Biochemist: The target is the killer suppression protein from an Acidimicrobiia bacterium: MKLNFESPRFGSLCINQKLLVRKYGRPVADKVESRLSHLLSAATLEEMRHLPGGCHELKGNRNGQLAVTLHGGYRLIFRPGGSPVEGDAGLDWSSVNNRDGDCGLPLAVVH

The starting design is an 82-residue minibinder: MSLKEQYEELKKKYPDLITEKDIKEIKDALKKYGDDQDKLTETKAFQKLMDKVEKAKNPEEIQFLFLFWMMMRKIVKEEKNQ

A model of the two together, with the target as the first chain:
């Protein structure tokens, strides 16, 4: 999937492994790289269900966002871009793909 | 869409963002320093890459620079495994 970074600052943080390690420690930094690589390589969001990290939708004040685990209780937060299909059972993960200009928007690393 | 296909699509849209000189310099830095992130991030090649991210005009340029970085790391890693 295409990945759009919300800001140059977050994009720089995701590229610069030294900054990631300094901010979160090496185990978290390594998982950030791994999770972003999975998102890049996935044809649809549905593929994230079959990968490590327990990718799931969030509720409440983060409704419409997703989380995947990193290390030590940290999570990578992102949202689907474009116009994802939502039915009565929630988000259709197979509808989040590269074909319609949909992309993952990595938003934050949170604890 | 594969990482290579995504890269080629963005290269057509932003032909001047990443030059052949940028490719060579980043590959040389990765071959020399590999997993030494302290030394790698101090190279002029890496600092130039970060400057391009900072000066990006829109999120899609950041996507291209990130994809470029990931592709260069993959390519150099595969060359070492041969």
């Amino acid at each position: 999937m295409k990945l759009n970074f919300e800001s140059p600052r977050f994009g720089s943080l995701c590229i610069n492994q030294k900054l990631l390690v300094r901010k979160y420690g090496r185990p978290v930094a390594d998982k950030v790289e791994s999770r972003l690589s999975h998102l890049l390589s996935a044809a649809t969001l549905e593929e994230m269900r079959h990968l490590p990290g327990g990718c799931h939708e969030l509720k409440g004040n983060r409704n419409g966002q997703l989380a995947v685990t990193l290390h030590g209780g940290y999570r990578l937060i992102f949202r689907p871009g474009g116009s994802p299909v939502e039915g009565d059972a929630g988000l259709d993960w197979s509808s989040v793909n590269n074909r319609d200009g949909d992309c993952g928007l990595p938003l934050a690393v949170v604890h | 869409m594969s990482l290579k296909e995504q890269y080629e699509e963005l290269k057509k849209k932003y032909p001047d963002l990443i030059t052949e000189k940028d490719i060579k310099e980043i590959k040389d830095a990765l071959k020399k320093y590999g997993d030494d992130q302290d030394k790698l991030t101090e190279t002029k090649a890496f600092q130039k890459l970060m400057d391009k991210v900072e000066k990006a005009k829109n999120p899609e340029e950041i996507q291209f620079l990130f994809l470029f970085w990931m592709m260069m790391r993959k390519i150099v890693k595969e060359e070492k495994n041969q």

Where do they meet?

Structural biologist: The site spans the target's N-terminal loop, including K2, L3 and F5, a mostly helical stretch from P8 to K18, and a helix bearing E33, L36 and L40. The binder's helix 5 covers the hydrophobic middle, helix 4 lies along P8, S12 and I15, and helices 1 and 3 touch the edges. All structures and binding effects here are predictions from modelled interfaces, not measurements.

Biochemist: What does E54M do in the binder's helix 4?

Structural biologist: It is predicted to be neutral. Glutamate only grazes target P8, whereas methionine rests against it. A nonpolar chain suits the proline ring, but apparently adds little by itself. The starting design remains the baseline.

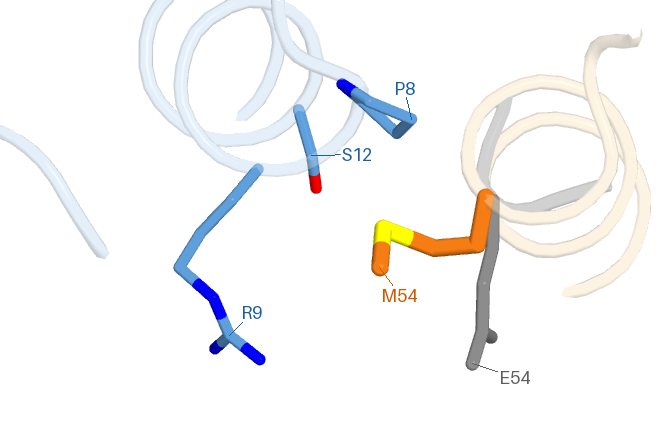
E54M near target P8, R9 and S12, with the old side chain gray, the new one orange and target residues blue. These views use one predicted model apiece and draw its polar contacts as dashes; some don't hold up in repeat predictions, and the text doesn't count them.

Biochemist: And V53I/E54K/Q63M?

Structural biologist: Predicted affinity decreases sharply. Isoleucine at 53 keeps target S12 but trades P8 for I15, and K54 finds no lasting partner. M63, in helix 5, meets target K2 and L3 just as glutamine does, while binder E9 loses its salt bridge to K2. Uncovering P8 may be costly, though the changes can't be separated.

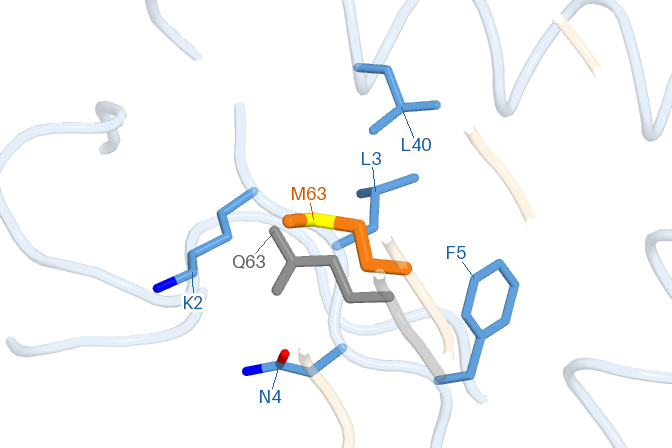
Q63M beside target K2, L3, F5 and L40.

Biochemist: What about Q63F alone?

Structural biologist: That is predicted to be beneficial. The ring keeps target K2 and L3 and also reaches L40, plausibly burying more hydrophobic surface. Binder E60 replaces E9 as the salt-bridge partner of K2, and binder M1 gains a backbone hydrogen bond to target N98. This mutant becomes the baseline.

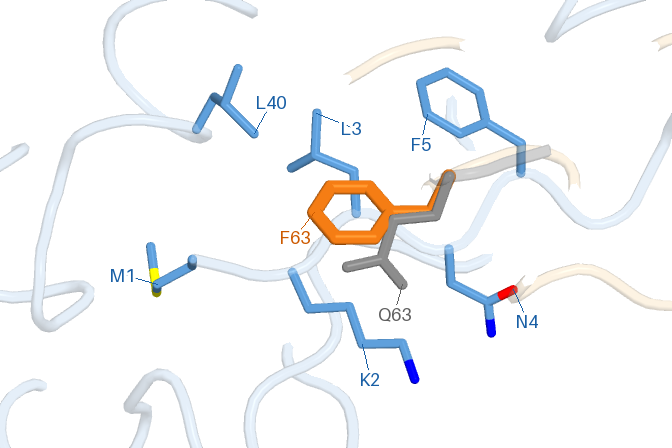
Q63F with target K2, L3 and L40.

Biochemist: How does E20D/E54M/F66Y compare with that?

Structural biologist: Predicted affinity increases, so all three changes carry forward. Position 20, in helix 2, has no persistent target contact either way. M54 again leans on target P8, and Y66 in helix 5 sits against the same target L3, F5, C14, I15 and L40 as phenylalanine. Since E54M alone is neutral in the starting design, the contacts don't readily explain the gain.

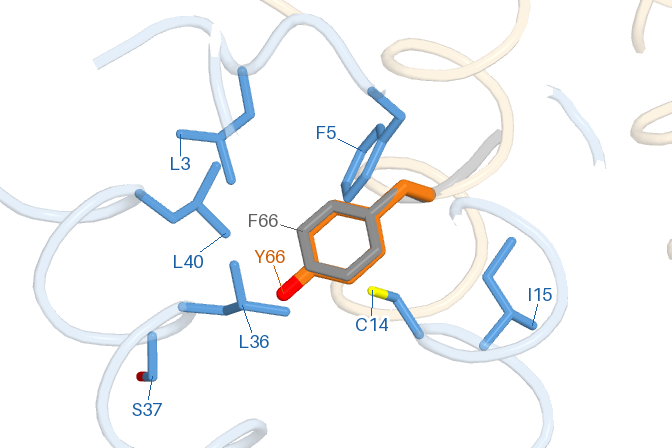
F66Y among target L3, F5, C14, I15 and L40.

Biochemist: Next is Q37H/V53S/W69I.

Structural biologist: The combination is predicted to be deleterious. In helix 3, H37 leaves target Q17 and hydrogen-bonds to E33, while binder D38 switches from target K18 to R26. S53 touches S12 instead of P8. In helix 5, I69 loses both tryptophan's packing against target I15 and its hydrogen bond to that backbone, and binder F46 also leaves I15 and N16. The new polar contacts probably can't repay that lost cover.

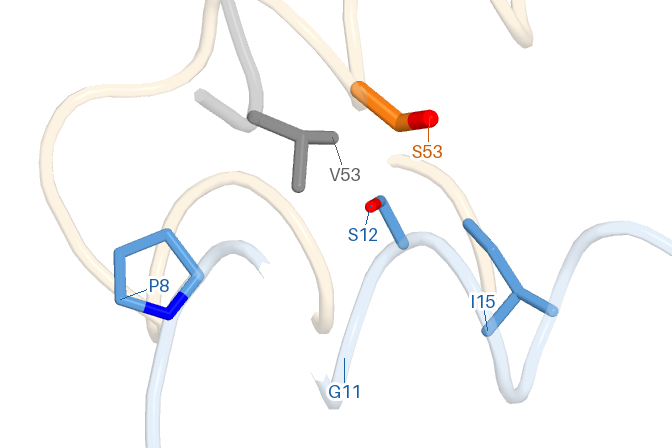
V53S near target P8, S12 and I15.

Biochemist: What happens with Q37E/I62T?

Structural biologist: Predicted affinity decreases. E37 stays on target Q17 and adds a salt bridge to R26. But I62, in helix 5, spans target F5 and P8, and the smaller, more polar threonine holds only F5. Binder V53 and M54 also come off P8, with M54 moving to R9. Exposing the proline seems to outweigh the new charge pair.

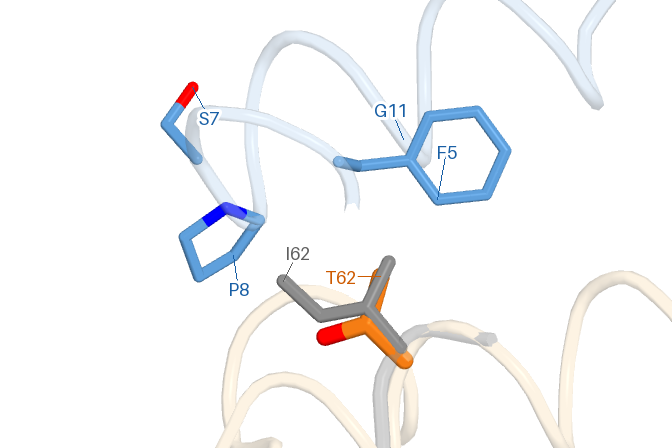
I62T beside target F5 and P8.

Biochemist: And V53E/M54N/F63V?

Structural biologist: It is predicted to be strongly deleterious, and no reliable binding arrangement emerges, so I can't describe new contacts. In the baseline, V53 and M54 cover target P8, and F63 touches K2, L3 and L40. Putting a charge and an amide beside the proline is a plausible problem, but no single change can be blamed.

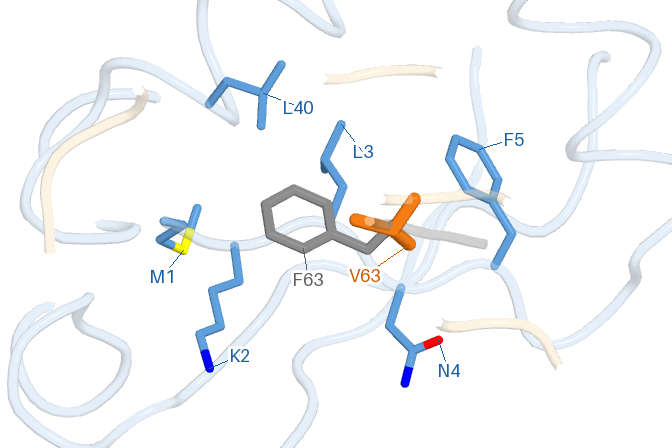
F63V with target K2, L3 and L40.

Biochemist: How does D38F/V53L fare?

Structural biologist: Predicted affinity goes down. F38 lies against target K18 and V21 but cannot make aspartate's salt bridge, although binder E42 now pairs with K18. Leucine at 53 keeps P8 and spreads to G11, S12 and I15, while binder Y66 loses target C14. Extra bulk may disturb the central fit, or the aspartate may be missed. Touching more residues doesn't guarantee a better interface.

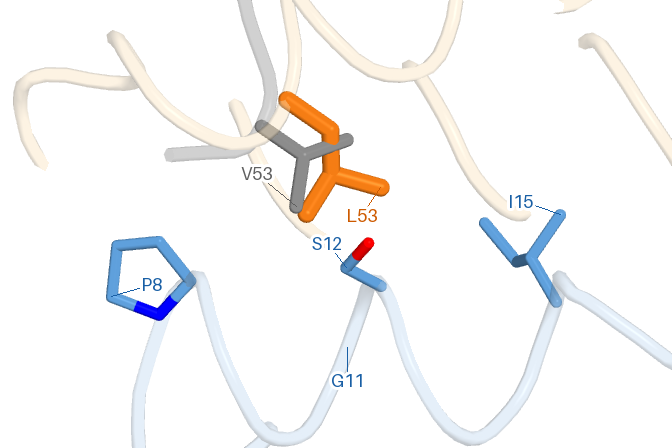
V53L against target P8, G11, S12 and I15.

Biochemist: What about Q37N/E60F/I62T?

Structural biologist: There is a large decrease in predicted affinity, and the binder has no dependable placement. The baseline uses Q37 against target Q17, E60 to pair with K2, and I62 against F5 and P8. Phenylalanine can't form that salt bridge, and threonine offers less hydrophobic surface. I62T also appears in an earlier deleterious mutant, which is suggestive, though again it isn't alone.

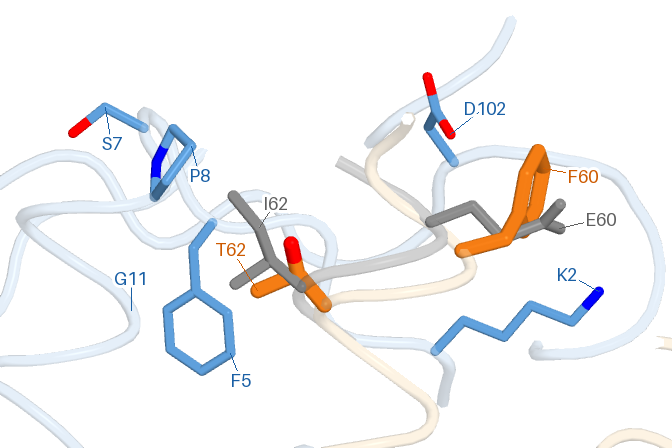
I62T and E60F near target K2, F5 and P8.

Biochemist: And V53S/Y66F?

Structural biologist: This pair is predicted to be deleterious. Serine hydrogen-bonds to target S12 but gives up P8, and binder M54 slips from P8 to R9. F66 keeps most of tyrosine's neighbours, exchanging target C14 for L36. Lost proline packing could again be responsible, but so could removing the tyrosine hydroxyl.

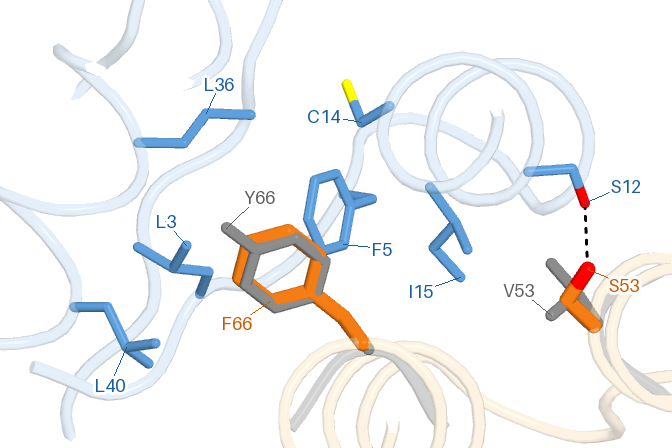
Y66F and V53S with target F5, S12, C14, I15 and L36.

Biochemist: What does I62V do by itself?

Structural biologist: Predicted affinity is essentially unchanged. Valine still spans target F5 and P8, and binder M54 picks up R9. Valine is about the size of threonine, so nonpolar character may matter more here than the last methyl group. The baseline keeps isoleucine.

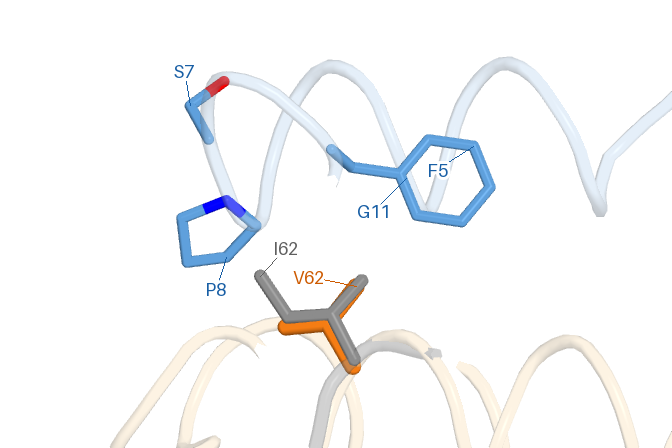
I62V next to target F5 and P8.

Biochemist: And W69F?

Structural biologist: That change is predicted to be neutral. Phenylalanine stays against target I15 but has no indole NH to donate to its backbone. The hydrogen bond therefore looks dispensable as long as a ring covers I15, which the earlier isoleucine doesn't reach. W69 stays.

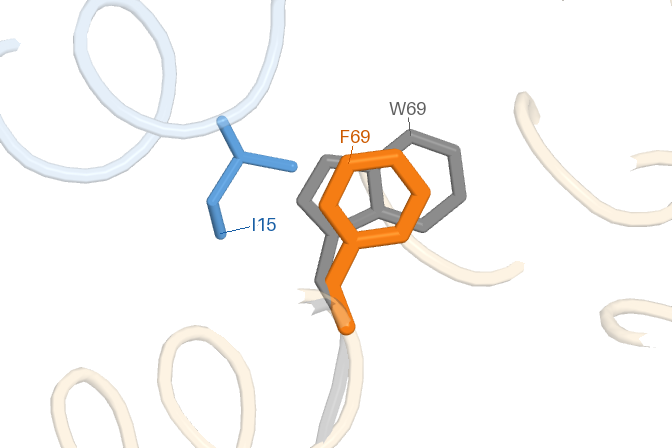
W69F beside target I15.

Biochemist: What comes of F46W/M54V/I62F?

Structural biologist: Predicted affinity decreases steeply. In helix 4, W46 keeps target N16 but loses I15, and the shorter V54 loses P8. F62 touches F5 and G11 instead of F5 and P8. Binder V53 also leaves P8, M50 leaves S12, and Y66 exchanges C14 for L36. The larger rings may be prying the binder off this target helix.

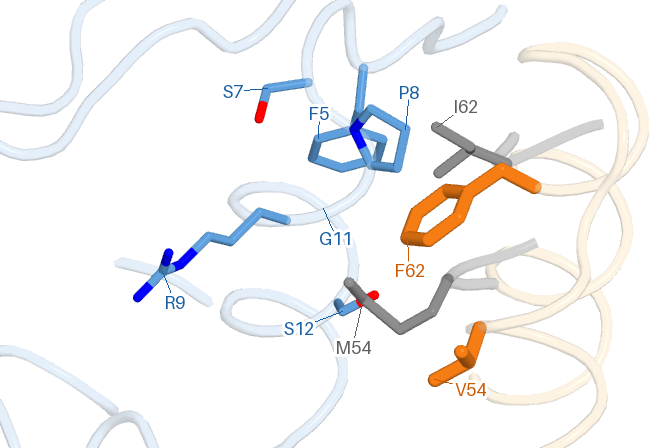
I62F and M54V around target F5, P8 and G11.

Biochemist: How about Q37E/M54R/F63Q?

Structural biologist: It is predicted to be highly deleterious. E37 again pairs with target R26, but R54 only brushes P8. Q63 keeps target K2 and L3 while losing L40, and binder E60 no longer leans on K2. Reverting a beneficial change probably contributes, and arginine beside target R9 may be unfavorable too.

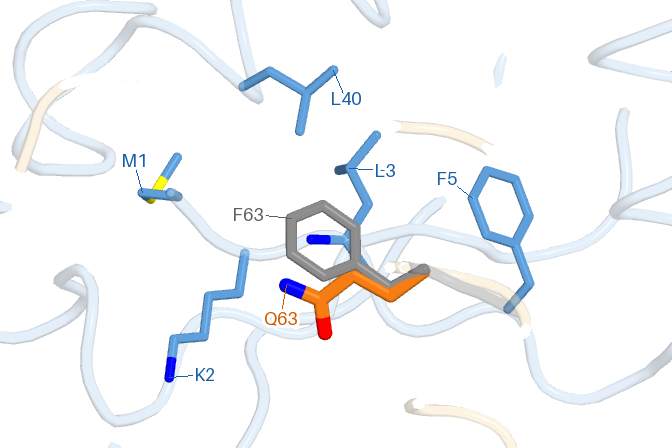
F63Q near target K2, L3 and L40.

Biochemist: And E60R/Y66W?

Structural biologist: Predicted affinity holds about level. R60 gives up the salt bridge to target K2, but pairs with D102 and hydrogen-bonds to N4 and the L3 backbone. Binder E9 takes over at K2, and P59 gains a backbone hydrogen bond with F5. W66 keeps tyrosine's contacts and adds L36. Both positions seem adaptable, although opposing effects could cancel. Neither change is kept.

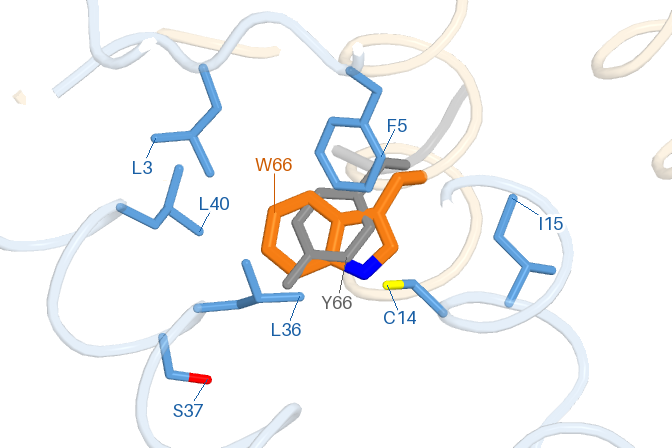
Y66W among target L3, F5, C14, I15, L36 and L40.

Biochemist: What does L3M/F63G do?

Structural biologist: Predicted affinity increases, making this the baseline. In helix 1, binder M3 rests on target L40 as leucine does. G63 gives up the ring's packing and only skims target L3, N4 and F5. Meanwhile, binder P59 settles against F5, with a hydrogen bond between their backbones, and M54 adds R9.

Removing the side chain may let helix 5 approach the loop more closely, an alternative to filling the gap with a ring. Still, glycine isn't tested alone, and the same P59 contacts appear in the neutral E60R/Y66W mutant.

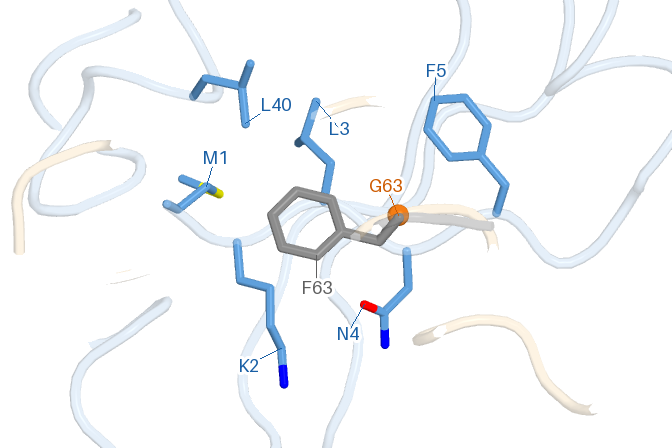
F63G alongside target L3, N4 and F5.

Biochemist: And P59L/R73K?

Structural biologist: The pair is predicted to be deleterious. At the start of helix 5, L59 touches target N4 and E6 but loses proline's packing and backbone hydrogen bond with F5. Binder M54 also loses R9. At the helix's other end, K73 preserves arginine's salt bridge to target E33, so position 59 is the likelier cause. Proline's rigidity may help align the backbones.

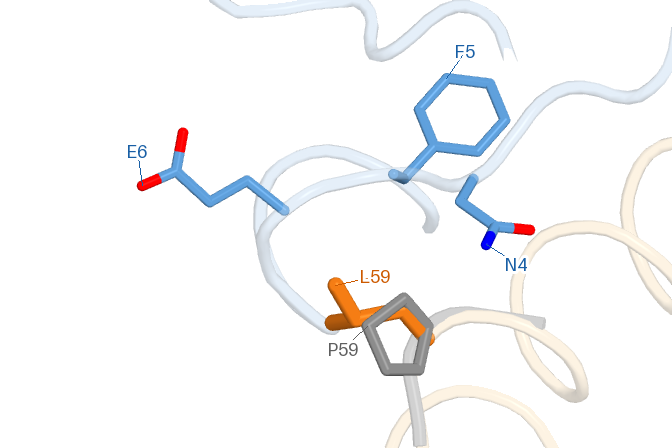
P59L with target N4, F5 and E6.

Biochemist: Which design comes out best overall?

Structural biologist: The one carrying L3M/E20D/E54M/F63G/F66Y: MSMKEQYEELKKKYPDLITDKDIKEIKDALKKYGDDQDKLTETKAFQKLMDKVMKAKNPEEIGFLYLFWMMMRKIVKEEKNQ

Its predicted affinity is far higher than the starting design's, and its interface is modelled with confidence.

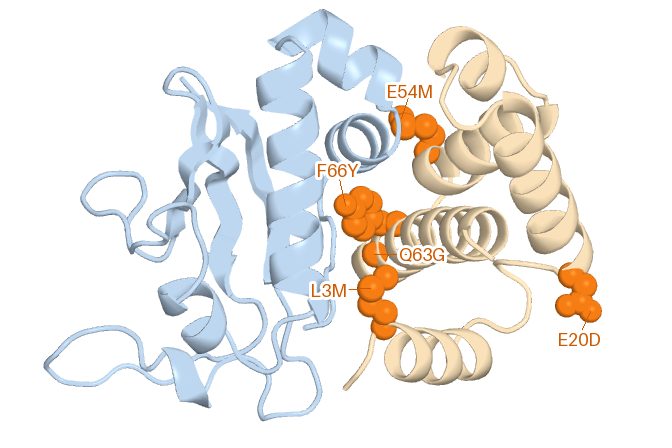
The whole final complex, with the target pale blue, the binder pale orange and side chains that differ from the start as orange spheres.

Biochemist: So what does this target want from a binder?

Structural biologist: The predictions favor close nonpolar cover of target F5, P8, I15 and L40. On the binder, that means an aromatic at 66, tyrosine in the best design, and tryptophan or phenylalanine at 69, supported by F46, M50 and M70. Around target P8, they favor valine at 53, isoleucine or valine at 62, and methionine at 54, though that methionine is neutral alone. Along the target's N-terminal loop, they favor proline at 59. At 63, phenylalanine beats glutamine, and glycine paired with binder M3 does better still.

At the rim, the best design pairs binder D38, E60 and R73 with target K18, K2 and E33, though an added salt bridge to R26 doesn't rescue any mutant. The predictions argue against polar or bulkier side chains at 53 and 62, and against uncovering target P8 or I15, with the caution that those warnings come from combined changes.